# Editing a minibinder against a turbot lectin

The target is a lectin from *Scophthalmus maximus*.

Target sequence: MLTATLLVCAFAALTGADDLNNSSAINNTVFNVALSCPVDWKLFGDHCFHLVSRQMTWVDAQKNCETLDANLASIQSIEEQMFVKSFIQLHAGENEEVWIGGSDCQQEFVFFWIDGASFKFTNWCPKEPDNSGKNQHCIQFNYGAEGCWDDVGCSSSRPSVCRKASH

Starting binder: QRFKKFSKQELEFFLFLAMDEAAEHVENGEDEKAKKQADKLVKFLRRQGNDELAEELREFVEELLQ

Here is the predicted structure of the unmutated complex.
């Protein structure tokens, strides 16, 4: 409680606190104190996030998240995009792209989030998705390119972000 | 590359997350983890060209460790 208050005050003093996106993101982190996550999971909004550093294919990464009662992460807003970018920077290994939960495996260019969230917010890299190899159906978070998304081959091995509802 | 440019807004949010994690480590009695993480994140902020935010993180963590 006191630590959270100190963080908000220090951050507001440093930043000038009129940025709506930063204010919303901080509120999702600080003022959700009634919500909780398991150890090694980070709360953002009403969901918990976890980075899995072990490299796996997209399918194996999703199955691994399921063993943790989670899915590969959807990203549903600019605030969530900003959080995931910073979260990956804090926790991921060197220069690795990271699996997130989007796929168009059922029908090309019709993307779904595996967790069932509506696929409305996007942050594609320039000229993506292009499906250059005809089998690029899985979405990676592009760590080396400002956190924009690419569609890539699902059999590549990458770290992943799991997301689940908080308690 | 790990050192690609973050916008000013992204660096400010990154600082907030870094401070929050440092505070969590200290609350859990993991002072050396907090210090080691802070040192790495201060270097990241300086490489992004933001010595001011880097100094704020460094000072925040030093105050936590008193």
């Amino acid at each position: 409680m006191l630590t959270a208050t100190l963080l908000v005050c220090a951050f507001a003093a440093l930043t000038g606190a009129d940025d709506l996106n930063n204010s919303s993101a901080i509120n999702n982190t600080v003022f959700n104190v009634a919500l909780s996550c398991p150890v090694d999971w980070k709360l953002f909004g009403d969901h918990c996030f976890h980075l899995v550093s072990r490299q796996m294919t997209w399918v194996d990464a999703q199955k691994n998240c399921e063993t943790l009662d989670a899915n590969l992460a959807s990203i549903q807003s600019i605030e969530e995009q900003m959080f995931v970018k910073s979260f990956i920077q804090l926790h991921a290994g060197e220069n690795e792209e990271v699996w997130i939960g989007g796929s168009d495996c059922q029908q090309e260019f019709v993307f779904f989030w595996i967790d069932g969230a509506s696929f409305k917010f996007t942050n594609w890299c320039p000229k993506e998705p292009d499906n250059s190899g005809k089998n690029q159906h899985c979405i990676q978070f592009n760590y080396g390119a400002e956190g924009c998304w690419d569609d890539v081959g699902c059999s590549s091995s990458r770290p992943s972000v799991c997301r689940k509802a908080s308690h | 590359q790990r050192f690609k440019k973050f916008s000013k807004q992204e660096l400010e949010f990154f600082l907030f997350l870094a401070m929050d994690e440092a505070a969590e480590h200290v609350e859990n009695g993991e002072d050396e983890k907090a210090k080691k993480q802070a040192d790495k994140l201060v270097k990241f902020l300086r490489r992004q060209g933001n010595d001011e935010l880097a100094e704020e993180l460094r000072e925040f963590v030093e105050e936590l460790l008193q």

All structures and outcomes here are computed predictions, not laboratory measurements.

## A to E at position 18

The starting binder is our first template, meaning the best design so far. Its A18, in helix 1, only grazes target L90.

With glutamate here, predicted binding is much lower. The variant cannot be placed reliably on the target. A larger, charged side chain may fit poorly beside the nonpolar leucine.

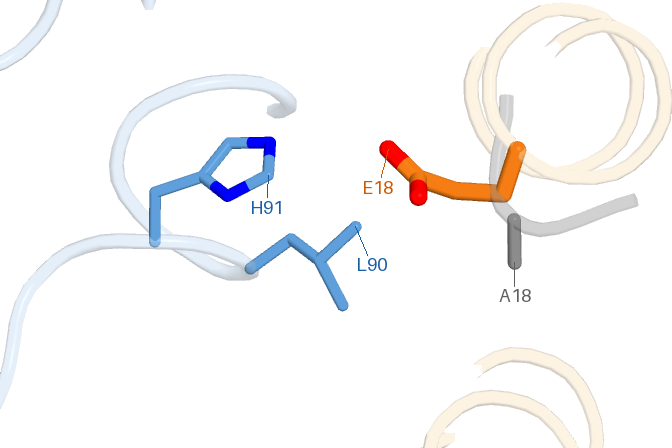
A to E at position 18 near target L90 and H91, with the old side chain gray, the new one orange and target residues blue. In every panel, a dashed line is a polar contact in that particular model; the text follows the consensus of the predictions, so the two can differ.

## F to Q at position 13

Binder F13, in helix 1, rests against target A25, M82, F83 and S86.

Modeling suggests that glutamine loosens binding relative to the template. No dependable pose emerges, but this largely hydrophobic patch probably suits a polar amide poorly.

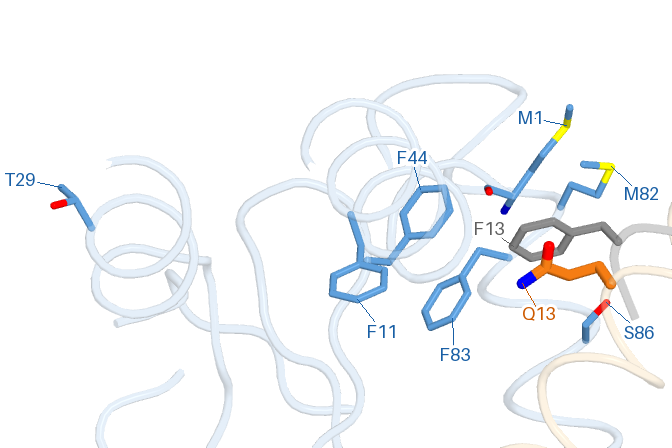
F to Q at position 13, with target residues including M82, F83 and S86.

## E to N at position 21

Binder E21, in helix 1, hydrogen-bonds to target H91.

The variant's predicted affinity sinks far below the template's. Its placement is uncertain. Asparagine is shorter and uncharged, so it may fail to engage the histidine.

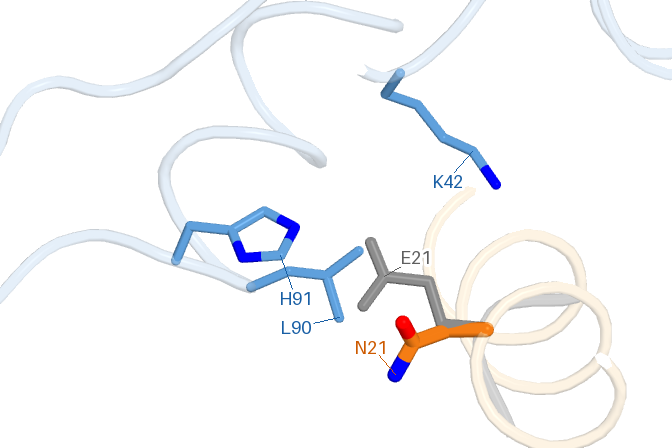
E to N at position 21, overlaid on the template's pose, with target K42, L90 and H91.

## F to W at position 14

Binder F14, in helix 1, lies against target S86, Q89 and L90.

The computed effect of tryptophan is a large reduction in binding. There is no trustworthy structure to inspect, though the double ring is plausibly too bulky for this space.

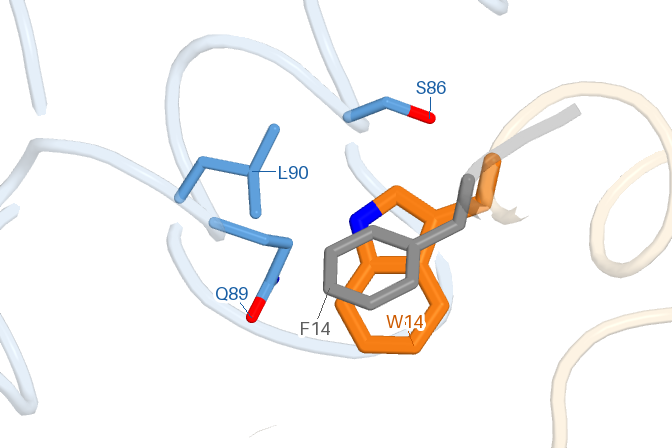
F to W at position 14, with target S86, Q89 and L90.

## E to S at position 12

Binder E12, in helix 1, contacts target F11 and T15, hydrogen-bonds to N22 and sits near the like-charged D19.

The variant is predicted to bind less avidly than the template. Serine only skims F11 and T15. Binder Q9 loses its hydrogen bond to target D19, and binder M19 and F60 leave target L7. These losses may outweigh any relief from charge repulsion.

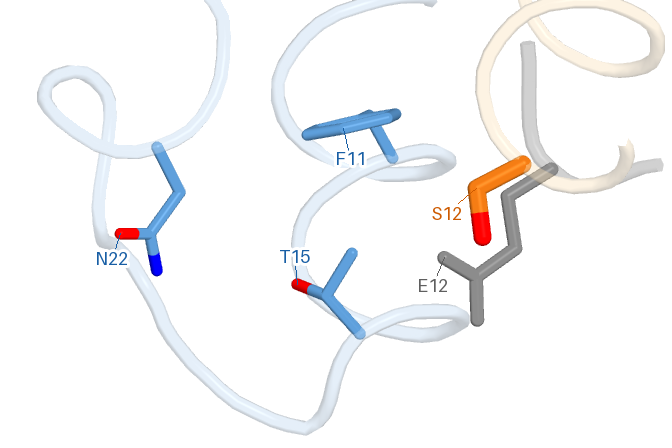
E to S at position 12, with target F11, T15 and N22.

## F to V at position 14

This edit returns to binder F14, whose ring meets target S86, Q89 and L90.

The predicted effect on affinity is strongly beneficial, and the variant becomes the template. Valine keeps the S86 contact, while binder K4 gains packing against target N142 and hydrogen bonds to the N142 and G144 backbone. Binder Q9 and E12 lose their hydrogen bonds, and E12 leaves target T15. Given the tryptophan result, a smaller side chain probably lets the binder seat better.

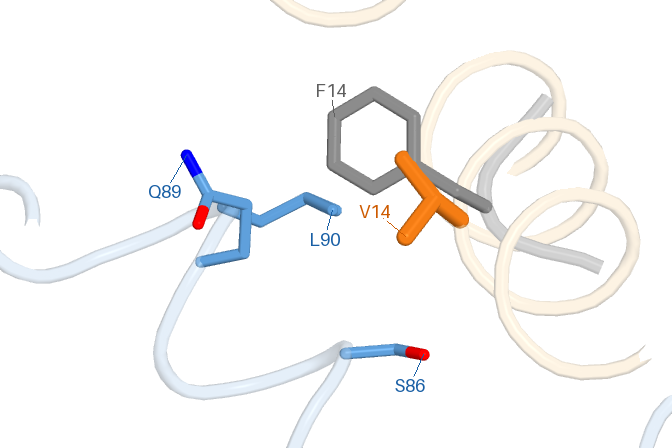
F to V at position 14, with target S86, Q89 and L90.

## Q to Y at position 37

Binder Q37, in helix 2, has only glancing contact with target L90 and H91.

For tyrosine, predicted binding is lower. The ring touches the same residues just as lightly, so the contacts do not explain the drop.

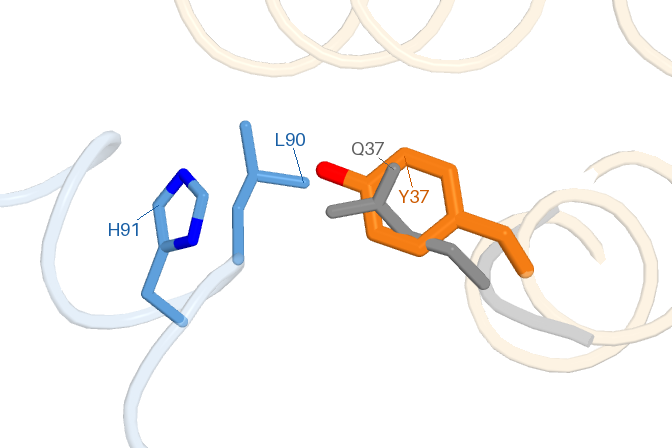
Q to Y at position 37, with target L90 and H91.

## F to H at position 6

Binder F6, in the N-terminal loop, leans on target K85 and Q89.

The modeled complex suggests that histidine greatly loosens binding. It hardly reaches either residue, and amid other gains and losses, binder E10 leaves target M82 and binder L17 leaves target L90. A smaller, more polar ring probably covers the carbon stretches of lysine and glutamine less well.

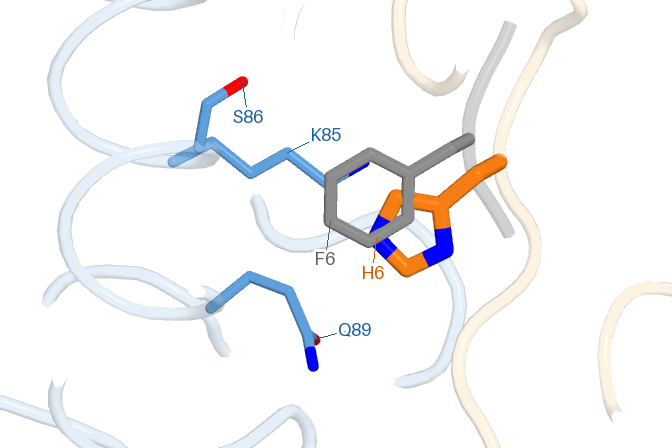
F to H at position 6, with target K85, S86 and Q89.

## K to Q at position 4

Binder K4, in the same loop, hydrogen-bonds to the backbone of target N142 and G144 and nestles against both and A145.

The variant's predicted affinity falls below the template's. Glutamine keeps the backbone bonds and adds a hydrogen bond to N142, but packs only against A145. Binder K5 and L17 also lose some packing. Lysine's long chain or charge may matter beyond its hydrogen bonding.

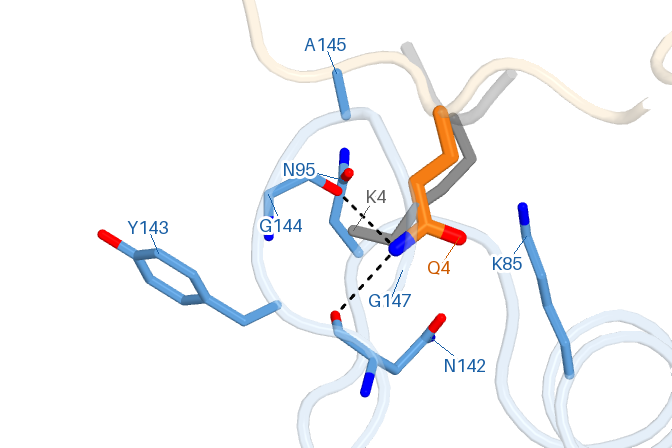
K to Q at position 4, with target residues including N142, G144 and A145.

## F to I at position 13

In the current template, binder F13 contacts target S24, A25, F44, M82 and F83.

The computed effect of isoleucine is an improvement in binding, and I13 joins V14 in the template. It touches just target M82 and S86, so a wider footprint need not be better. Taken with the glutamine variant, this suggests that the site needs hydrophobicity but no ring.

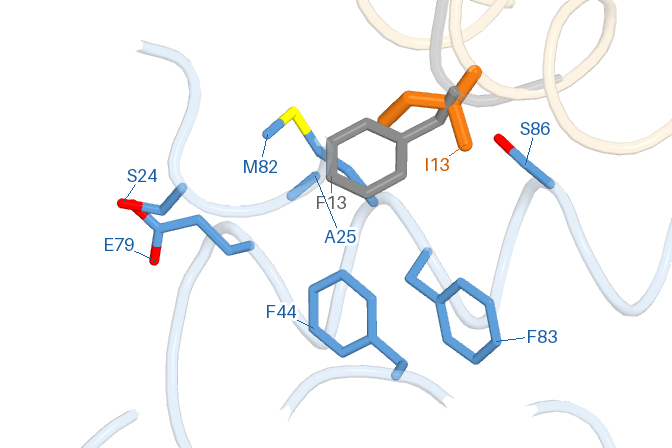
F to I at position 13, with target residues including A25, M82, F83 and S86.

## L to I at position 17

Binder L17, in helix 1, sits among target K42, F83, S86 and L90.

The variant is expected to bind far less avidly than the template. Isoleucine retains only F83 and L90, although binder F16 gains target V30. The two side chains are isomers, so shape is the likely cause: isoleucine branches closer to the backbone.

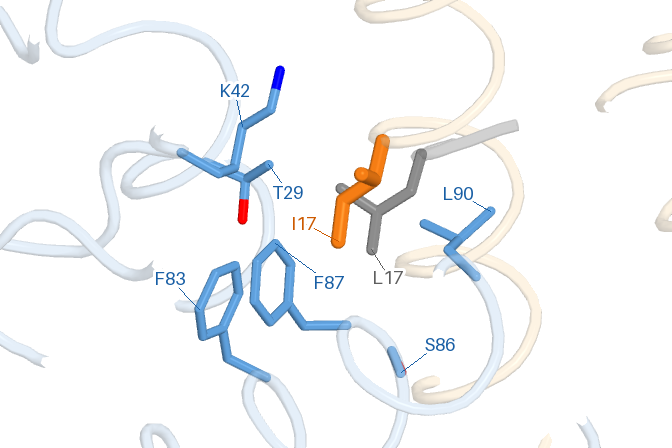
L to I at position 17, with target residues including K42, F83, S86 and L90.

## F to Y at position 44

The binder's F44, in helix 2, presses against target Q89.

The predicted effect on affinity is strongly detrimental. The complex has no reliable pose. Tyrosine adds only a hydroxyl, which may lack room or a hydrogen-bonding partner.

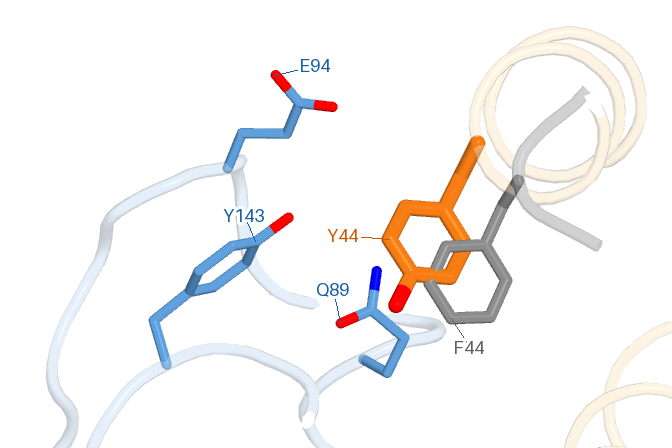
F to Y at binder position 44, with target Q89, E94 and Y143.

## F to S at position 44

Here serine replaces the same binder ring beside target Q89.

For this edit, predicted binding is much lower. Serine makes no lasting target contact. Binder F3 and K5 pick up target Q89 and E146, respectively, while binder K4 loses its bonds to the target backbone. The phenyl ring may help hold the binder's loop in register.

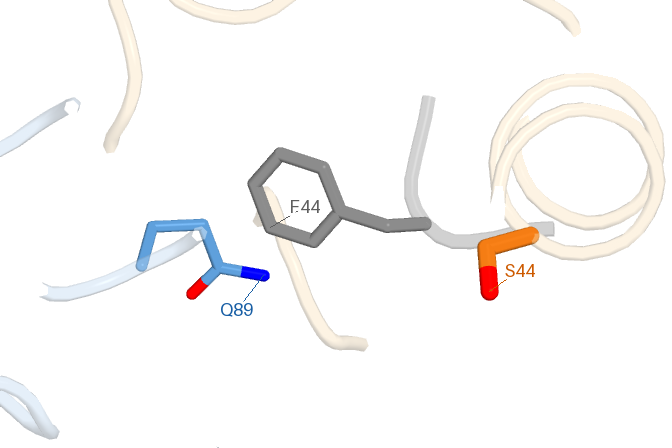
F to S at binder position 44, with target Q89.

## E to Q at position 27

Binder E27, in helix 1, only brushes target M1 and T3.

The modeled complex suggests that glutamine leaves binding about the same, and the template is kept. The new residue has no persistent target contact, so charge probably matters little at this edge.

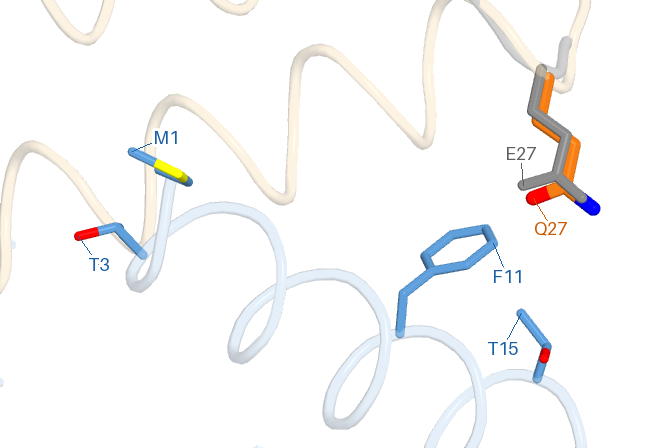
E to Q at position 27, with target M1, T3, F11 and T15.

## L to D at position 17

This edit revisits binder L17, which meets target K42, F83, S86 and L90.

The variant's predicted affinity drops far below the template's. Its pose is unresolved. Burying a short, charged side chain beside F83 and L90 likely costs more than any attraction to K42 repays.

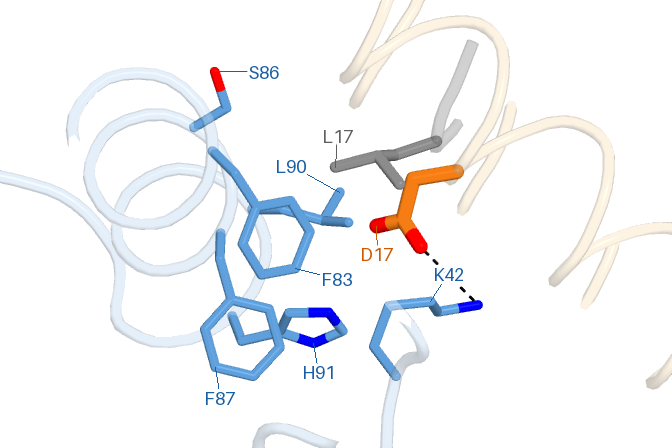
L to D at position 17, with target residues including K42, F83 and L90.

## E to L at position 12

In the current template, binder E12 makes only faint contact with target F11.

The computed effect of leucine is a reduction in binding. Leucine does pack against target F11, T15, D19 and I26, and gains elsewhere include a salt bridge from binder K8 to target D19. However, binder K4 loses its backbone bonds to target N142 and G144. The binder may shift toward one patch at the expense of a more valuable one.

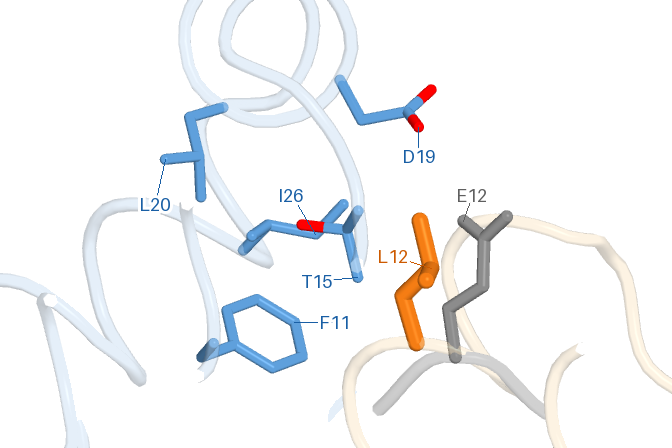
E to L at position 12, with target F11, T15, D19, L20 and I26.

## E to N at position 10

Binder E10, in helix 1, contacts target M82 and K85, forming a salt bridge with K85 and a backbone hydrogen bond to S86.

The variant is predicted to bind far less avidly than the template. No clear binding mode appears. The shorter, neutral asparagine cannot form the salt bridge, which is a likely cause.

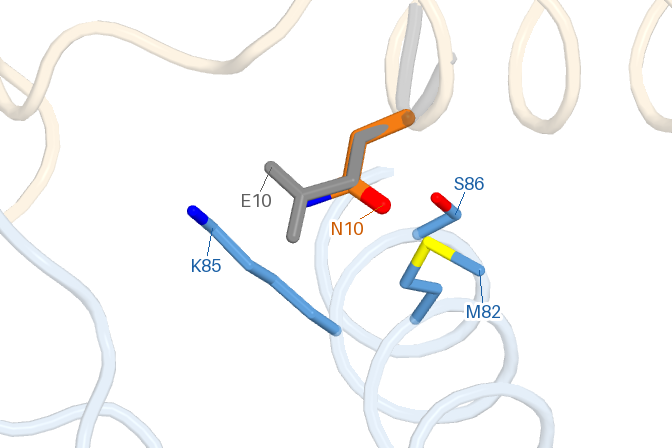
E to N at position 10, overlaid on the template's pose, with target M82, K85 and S86.

## The final design

The best design carries F to V at position 14 and F to I at position 13, and is predicted to bind far better than the start.

Final sequence: QRFKKFSKQELEIVLFLAMDEAAEHVENGEDEKAKKQADKLVKFLRRQGNDELAEELREFVEELLQ

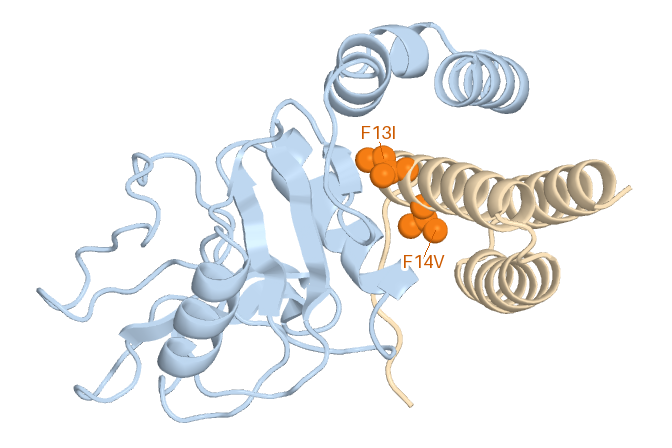
The final complex, with the target pale blue, the binder pale orange and the edited side chains I13 and V14 as orange spheres.

## What this target wants from a binder

The predictions favor a closely fitted hydrophobic face against the target helix spanning M82 to H91. On the binder, that means isoleucine at 13, a small residue such as valine at 14 and leucine at 17, with phenylalanines at 6 and 44 beside target Q89.

Around this core, they favor long, charged side chains: binder E10 for target K85, binder E21 for target H91, and binder K4 for the backbone of target N142 and G144. The final model also has salt bridges from binder D20 and E24 to target K42 and from binder R47 to target E94, though no variant tests them.

The predictions disfavor extra bulk at binder position 14, a polar residue at 13, negative charge at 17 or 18, and asparagine in place of E10 or E21. Even conservative edits at 17 and 44 appear costly, and extra packing at the rim does not seem worth losing binder K4's hold on the target loop.